Side-chain replacements in a minibinder against a Chryseobacterium TfoX/Sxy family protein

The starting design is a 63-residue, three-helix minibinder that rests mainly on its first two helices against loops and strands of its target, a TfoX/Sxy family protein from Chryseobacterium. All structures and binding effects here come from computation, and none has been tested by experiment.

Target sequence, possibly one domain of the protein: MYNETLVNRIRETLIGEKNVVEKKMFQGLSFMVDDKLCIGVRDNEILCRIDPEKAELELEKNYCRPMMHGGKMMKGYIFISEEGYRHNSDFHYYVNLCLEYNKVVQKTKKK

Starting binder sequence: QRYSAEEIPDRIQELMDQLDSEEEWDLLNRLFDVMAEPATTEAEREEQVRRMNEILARIDRLQ

In silico complex, binder last:
């Protein structure tokens, strides 16, 4: 389940990027950029994949929380609540953090 | 069974950097659905881990 207005806002922000694919996952919608998860939406929250060290700093903010599986934190994956992206400059700050990390993270495939 | 309950989250994080096909992503999404199912007894948790390993084996074969 995901907020369609928020999805459309992210979609519009990503128009200039190549190789963007939208995929339902994680009980929401994710944007794959260059075949790598970049940014997503679940309910009214933005899922951001960013540099793990920067993610640790962002988690000090009360509107950021880690993505968790099986009691473990997914390093570099944070949820931003509505308070954290309400202002346009904050929204674009997080989108840019995601795009910056997306450029450096390497796909690995063991064959 | 290749992955213990404790190893599965670590493998998931590796896969987030590895997957490149819709089939692989669809399997990962099914894995998350299994993880979200309630499992309140030890037997239920063991079966959940077994089912997650079945999905992971399918992903591993596609890699």
């Amino acid at each position: 389940m995901y907020n369609e207005t928020l999805v459309n806002r992210i979609r519009e922000t990503l128009i200039g990027e190549k190789n963007v694919v939208e995929k339902k996952m994680f009980q929401g919608l994710s944007f794959m950029v260059d075949d790598k998860l970049c940014i997503g939406v679940r309910d009214n929250e933005i899922l951001c994949r960013i540099d793990p060290e920067k993610a640790e700093l962002e988690l000090e903010k009360n509107y950021c929380r880690p993505m968790m599986h099986g009691g473990k934190m997914m390093k570099g994956y944070i949820f931003i609540s509505e308070e954290g992206y309400r202002h346009n400059s904050d929204f674009h700050y997080y989108v840019n953090l995601c795009l910056e990390y997306n450029k450096v993270v390497q796909k690995t495939k063991k064959k | 069974q290749r992955y213990s309950a404790e190893e599965i989250p670590d493998r998931i994080q590796e896969l987030m950097d590895q997957l490149d096909s819709e089939e692989e992503w669809d399997l990962l999404n099914r894995l998350f659905d299994v993880m979200a199912e309630p499992a309140t007894t030890e037997a239920e948790r063991e079966e959940q881990v077994r089912r997650m390993n079945e999905i992971l084996a399918r992903i591993d074969r596609l890699q």

In the binder's first helix, Ile12 and Gln13 lie against the target's Met74, Met16 meets its Phe26 and Tyr77, and Asp10 and Asp17 form salt bridges with its Lys72 and Arg49. In the second helix, Trp25 rests on the target's Lys23, Met25 and Met32, while Phe32 touches its Phe26 and His69. Each variant is built on, and compared with, the reference, meaning the best design so far.

The first variant changes phenylalanine 32 to methionine, removing the ring that lies against the target's Phe26 and His69. Predicted binding is essentially unchanged, and the starting design remains the reference. Methionine reaches both partners, although binder Leu19 loses a backbone hydrogen bond to target Lys107. A flexible nonpolar chain can apparently stand in for the ring at this stage.

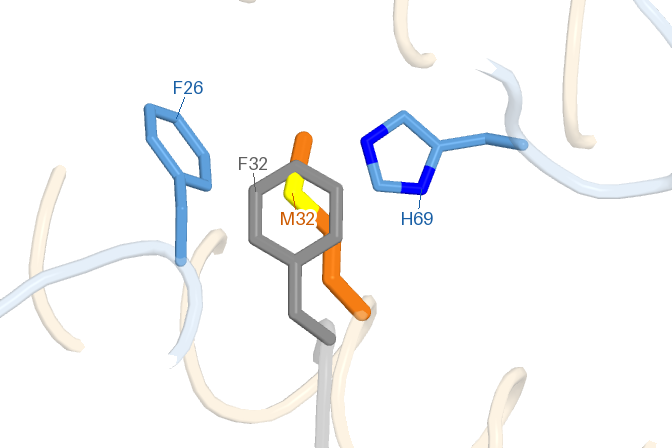
Phenylalanine 32 to methionine beside Phe26 and His69, with the old side chain gray, the new one orange and target residues blue. These views use one predicted model apiece and draw its polar contacts as dashes; the text goes by what most predictions agree on, which may be fewer bonds.

The next variant combines aspartate 26 to serine with methionine 35 to glutamine, both in the second helix. Asp26 has no steady partner, and Met35 leans on the target's His69. The modelled interaction gets much stronger, and this variant becomes the reference. Ser26 only grazes target Lys23, while Gln35 keeps the His69 contact. The first helix also changes partners: Ile12 gains target His69, and Met16 trades target Phe26 for Met67 and a backbone hydrogen bond to Arg49, whose salt bridge with binder Asp17 disappears. Better overall seating may explain the gain, but neither replacement can be credited alone.

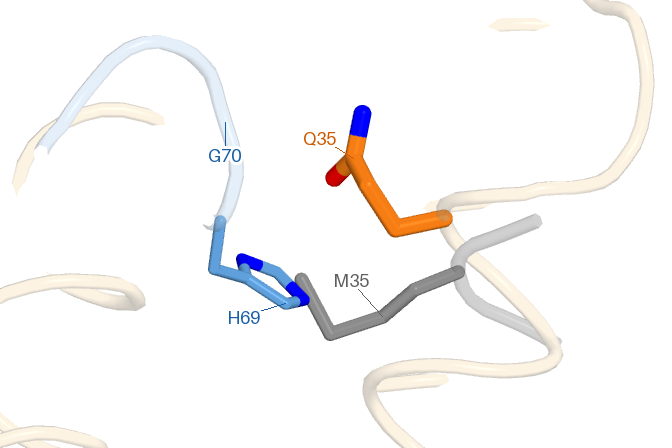
Methionine 35 to glutamine, with target His69 and Gly70.

Isoleucine 12 to leucine alters a first-helix side chain that touches both His69 and Met74 of the target. This is predicted to be harmful, and isoleucine stays. Leucine keeps only His69, and binder Met16 loses target Met67. New salt bridges to the target's Arg49 and Lys110 do not compensate. Since the two side chains are isomers, the position of the branch probably matters for the fit.

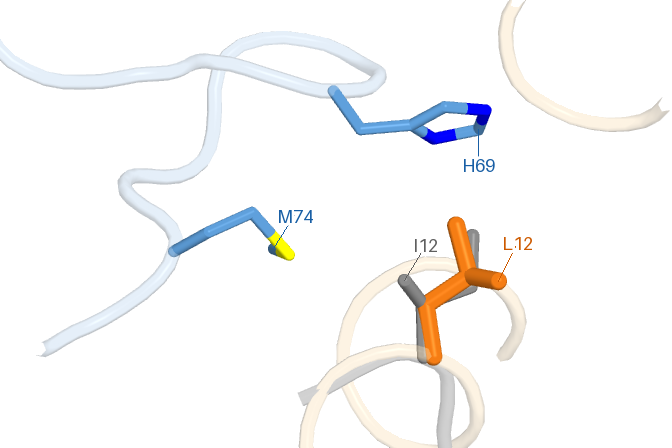
Isoleucine 12 to leucine, with target His69 and Met74.

In the second helix, asparagine 29 to serine shortens a residue that rests on target Met25 and hydrogen-bonds to the backbone of target Phe26. Predicted binding is improved, so Ser29 joins the reference. Serine lies against both residues, although the hydrogen bond is absent from this model. Its smaller size may let the helix nestle against the target's loop.

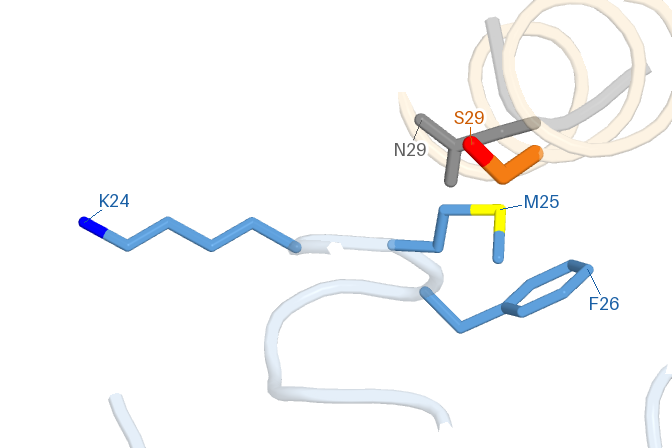
Asparagine 29 to serine, with target Lys24, Met25 and Phe26.

Alanine 36 to aspartate adds charge further along that helix, where alanine just brushes the target's Gln27. The replacement is predicted to be harmless but brings no gain, and it is not kept. Aspartate makes the same marginal contact, suggesting a position at the rim of the interface.

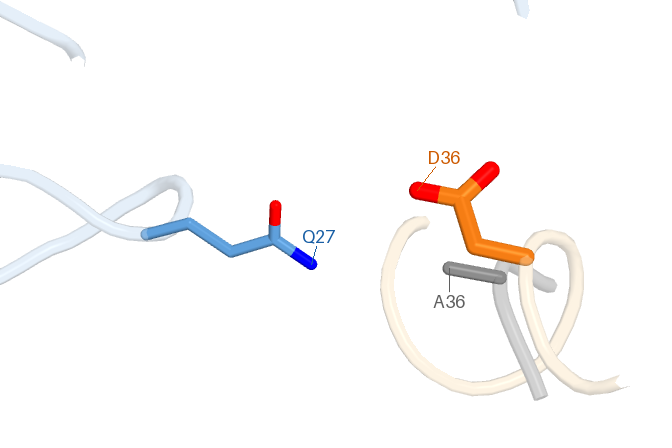
Alanine 36 to aspartate, with target Gln27.

Near the start of the first helix, glutamate 6 to proline replaces a residue that only skims target Lys72. The modelled interaction stays about the same, as does the reference. Proline has no steady target contact, and it is probably tolerated because the first turn of a helix accommodates its rigid ring well.

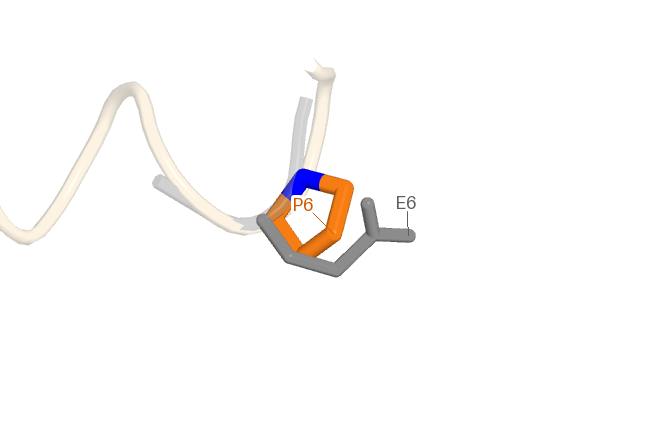
Glutamate 6 to proline, with no target residue near enough to draw.

Methionine 52 to serine shortens a side chain that reaches from the third helix to the target's His69. Predicted binding is sharply reduced, and methionine is retained. Serine makes no steady contact with the target. Elsewhere, despite a few new contacts, binder Met16 loses its backbone hydrogen bonds to target Arg49 and Tyr77. Methionine may both enclose His69 and support the bundle, so that removing it disturbs distant parts of the interface.

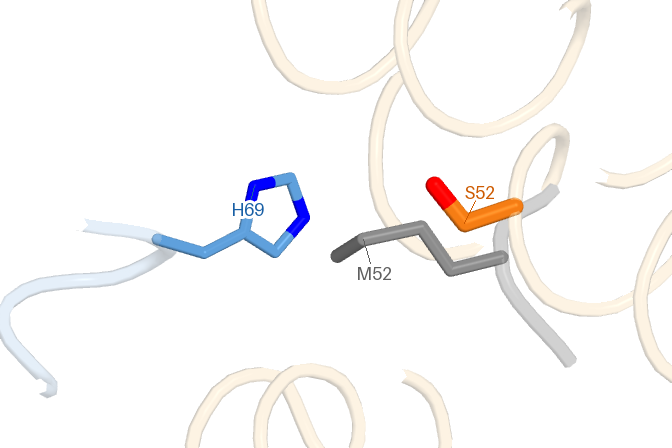
Methionine 52 to serine, with target His69.

Serine 26 to threonine adds a methyl group to a second-helix residue that now grazes target Met25. Predicted binding hardly moves, and the reference keeps serine. Threonine touches Met25 just as lightly, so the added group seems to find little to do.

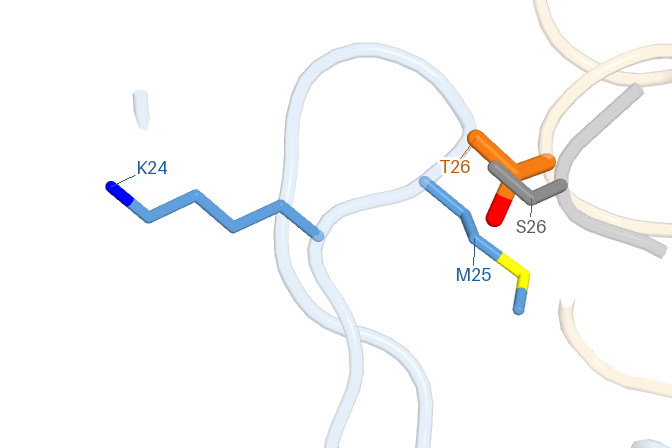
Serine 26 to threonine, with target Lys24 and Met25.

Alanine 36 to glutamine puts a longer, neutral side chain at the position that brushes target Gln27. This is predicted to make no real difference, and alanine stays. Even with its extra reach, glutamine barely meets Gln27, again consistent with an exposed site.

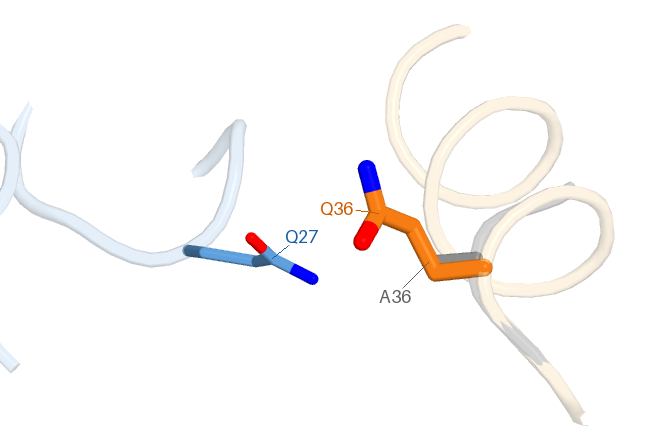
Alanine 36 to glutamine, with target Gln27.

Serine 26 to alanine is paired with leucine 28 to glutamate in the second helix. Ser26 is in slight contact with target Met25, while Leu28 lies against target Phe26. The modelled interaction gets much weaker, and both replacements are dropped. Ala26 has no steady partner, and Glu28 forms a salt bridge with target Lys23 in place of the Phe26 contact. Putting a charge where leucine meets an aromatic ring is a plausible cause, though the two effects are not separated.

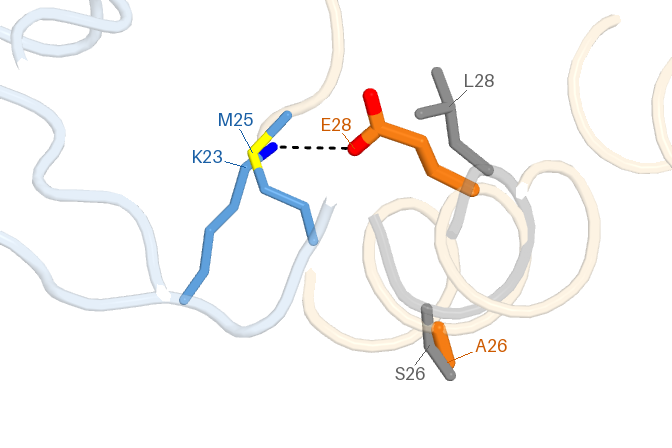
Leucine 28 to glutamate and serine 26 to alanine, with target Lys23 and Met25 and the old binder superimposed on the new pose.

At the start of the second helix, glutamate 22 to leucine replaces a residue that lies along target Lys23 and forms a salt bridge with it. The replacement is predicted to be helpful and enters the reference. Leucine still touches Lys23 and also reaches the target's Val21 and Met32. Covering these nonpolar strand residues is probably worth more than an exposed charge pair, which must compete with water.

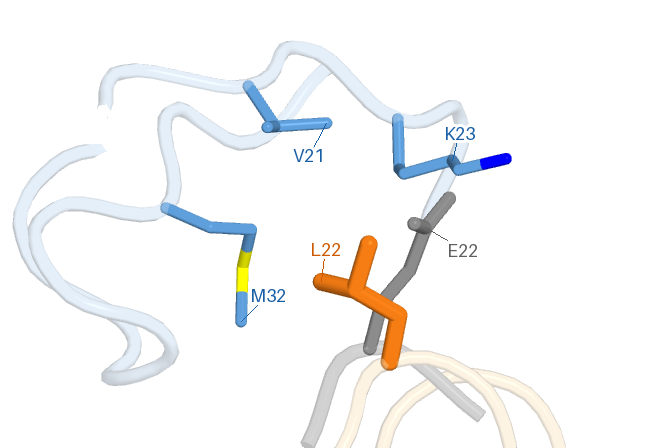
Glutamate 22 to leucine, with target Val21, Lys23 and Met32.

Alanine 36 to aspartate returns on this updated reference, where alanine still only brushes target Gln27. Predicted binding is again about level, and the replacement is left out. This time aspartate hydrogen-bonds to Gln27, while binder Gln35 loses a hydrogen bond to the backbone of target Gly70. One surface bond may simply offset the other.

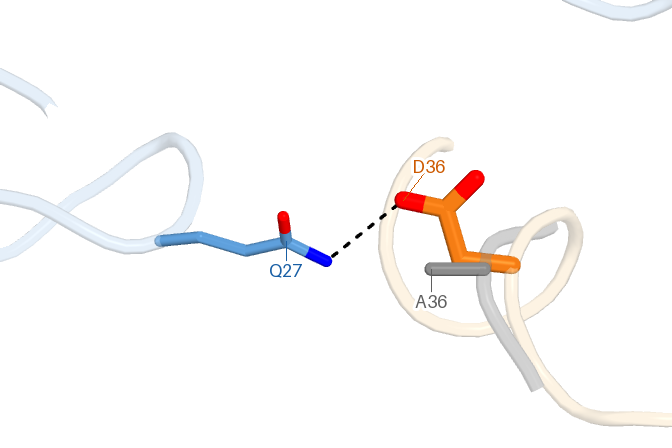
Alanine 36 to aspartate on the updated reference, with target Gln27.

Leucine 19 to alanine trims the loop between the first two helices, where leucine scarcely touches target Asp35. The modelled interaction gets stronger, and Ala19 is carried forward. Alanine itself only grazes the target's Asp35 and Lys36. However, binder Trp25 gains target Lys36 and Tyr77, and Ser29 gains a hydrogen bond to the backbone of target Phe26, while Leu28 loses its contact with that residue. The benefit seems indirect, perhaps because a smaller loop residue lets the tryptophan settle in.

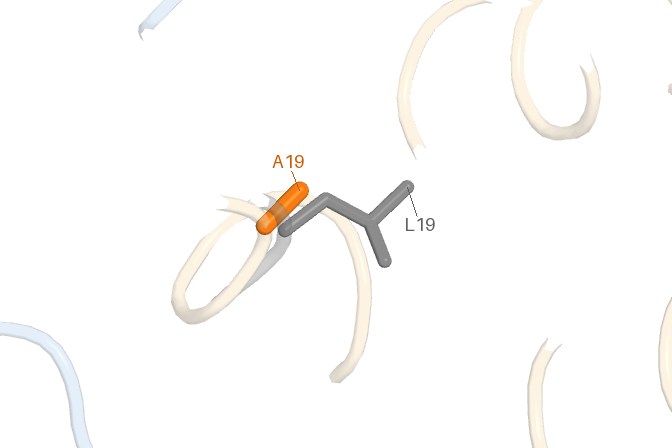
Leucine 19 to alanine, with no target residue near enough to draw.

Isoleucine 12 to threonine and methionine 16 to phenylalanine come together in the first helix. Ile12 touches the target's His69 and Met74, while Met16 touches its Met74 and Tyr77 and makes backbone hydrogen bonds to Arg49 and Tyr77. Predicted binding is reduced, so the reference stands. Thr12 hydrogen-bonds to His69, and Phe16 keeps the backbone bonds while meeting target Phe26, Met67 and Tyr77. Yet both positions lose Met74, as does binder Phe32, and Met52 loses His69. Uncovering Met74 would echo the Leu12 variant, but either replacement could be responsible.

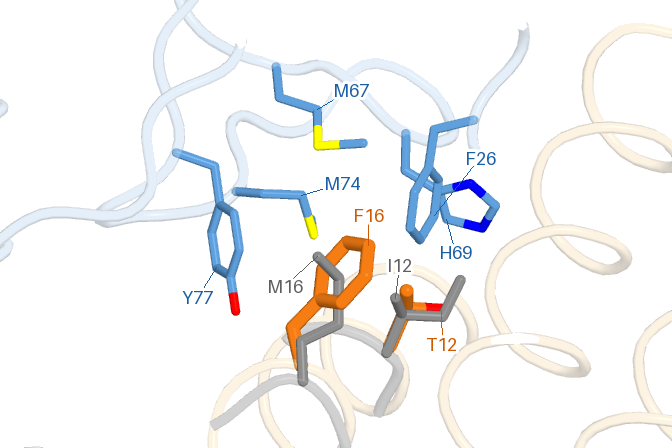
Methionine 16 to phenylalanine and isoleucine 12 to threonine, with target Phe26, Met67, His69, Met74 and Tyr77.

Serine 21 to alanine accompanies phenylalanine 32 to histidine. Ser21, in the loop, skims target Asp35, and Phe32 now sits among the target's Phe26, Met67, His69 and Met74. The pair is predicted to be very harmful and is discarded. Ala21 skims Asp35 as before, but His32 loses both methionines, and binder Leu31 and Met52 lose their contacts with His69. A polar ring in this largely nonpolar pocket is the likelier cause, consistent with methionine being tolerated earlier, although histidine is not tested alone.

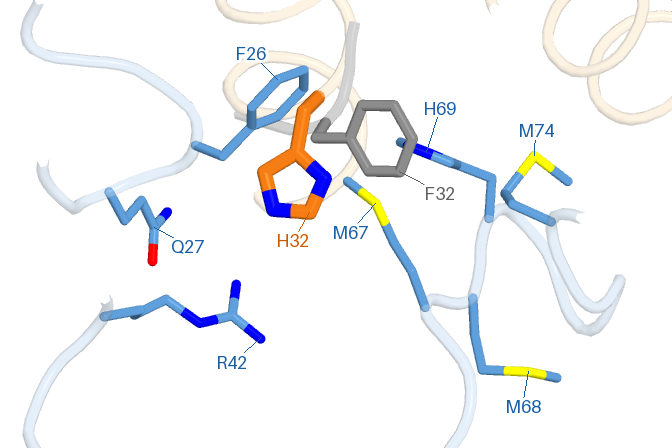
Phenylalanine 32 to histidine, with target Phe26, Gln27, Arg42, Met67, Met68, His69 and Met74.

Arginine 2 to aspartate and serine 21 to arginine change two loop residues, the former without a steady partner and the latter grazing target Asp35. Predicted binding is largely unchanged, and neither is adopted. Asp2 stays clear of the target, and Arg21 forms no salt bridge with Asp35. Both sites appear too peripheral for these charges to matter much.

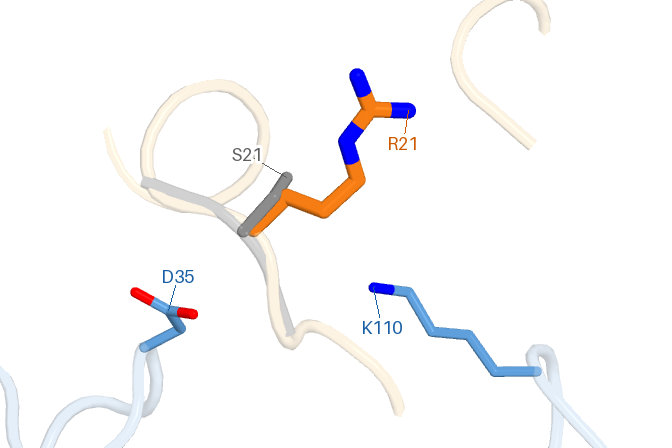
Serine 21 to arginine, with target Asp35 and Lys110.

Proline 9 to leucine is combined with glutamine 63 to phenylalanine. Pro9, in the first helix, rests on the target's His69 and Lys72, while the terminal Gln63 brushes its Lys110. The modelled interaction gets weaker, and the reference is kept. Leu9 retains proline's partners, and Phe63 lies against target Lys109. Alongside some gains, binder Met16 loses target Met74, Trp25 loses Tyr77 and Met52 loses His69. These shifts may explain the decline, but the contacts do not show which replacement causes them.

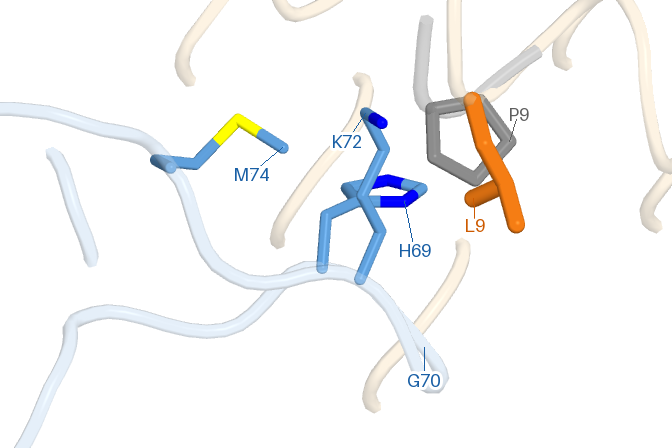
Proline 9 to leucine, with target His69, Gly70, Lys72 and Met74.

Arginine 11 to glutamine removes a charge from a first-helix position with no steady target contact. The replacement is predicted to be harmless, and arginine stays for lack of any gain. Glutamine finds no partner either, which probably explains the indifference.

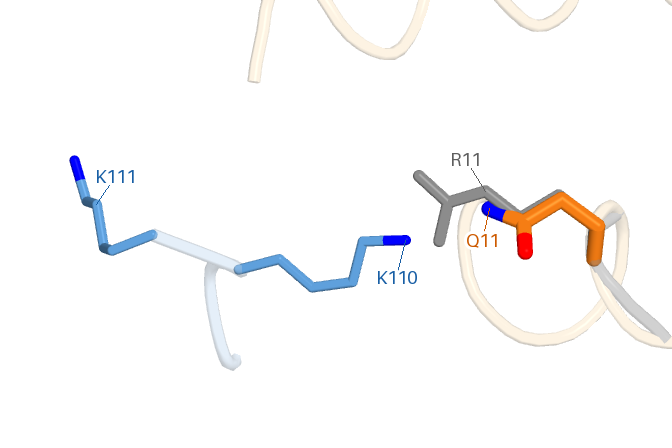
Arginine 11 to glutamine, with target Lys110 and Lys111.

The best design overall is the reference carrying Ala19, Leu22, Ser26, Ser29 and Gln35. Its predicted binding is greatly improved over the start, and its interface is modelled with confidence.

Final binder sequence: QRYSAEEIPDRIQELMDQADSLEEWSLLSRLFDVQAEPATTEAEREEQVRRMNEILARIDRLQ

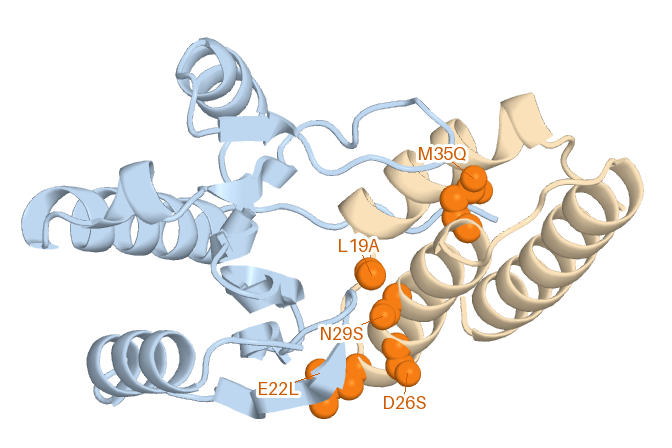
The final complex, with the target pale blue, the binder pale orange and side chains that differ from the start as orange spheres.

For this target, the predictions favor nonpolar coverage of two neighboring surfaces. The one around the target's Phe26, Met67, His69 and Met74 suits isoleucine at binder position 12, methionine at 16 and 52, and a large nonpolar residue such as phenylalanine at 32. The one around its Val21, Met25, Met32 and Tyr77 suits leucine at 22 together with Trp25, which makes broad contact but is never varied. Small side chains are favored at 19 and 29, and Ser26 and Gln35 are supported as a pair. Binder Asp10 and Asp20 supply salt bridges to target Lys72 and Lys109, while positions 2, 6, 11, 21 and 36 appear permissive.

The predictions argue against serine at 52, leucine at 12 and changes that uncover the target's Met74 or His69. With less certainty, because they are tested only in pairs, they also disfavor glutamate at 28 and histidine at 32. An added salt bridge or hydrogen bond is not expected to repay lost nonpolar packing here.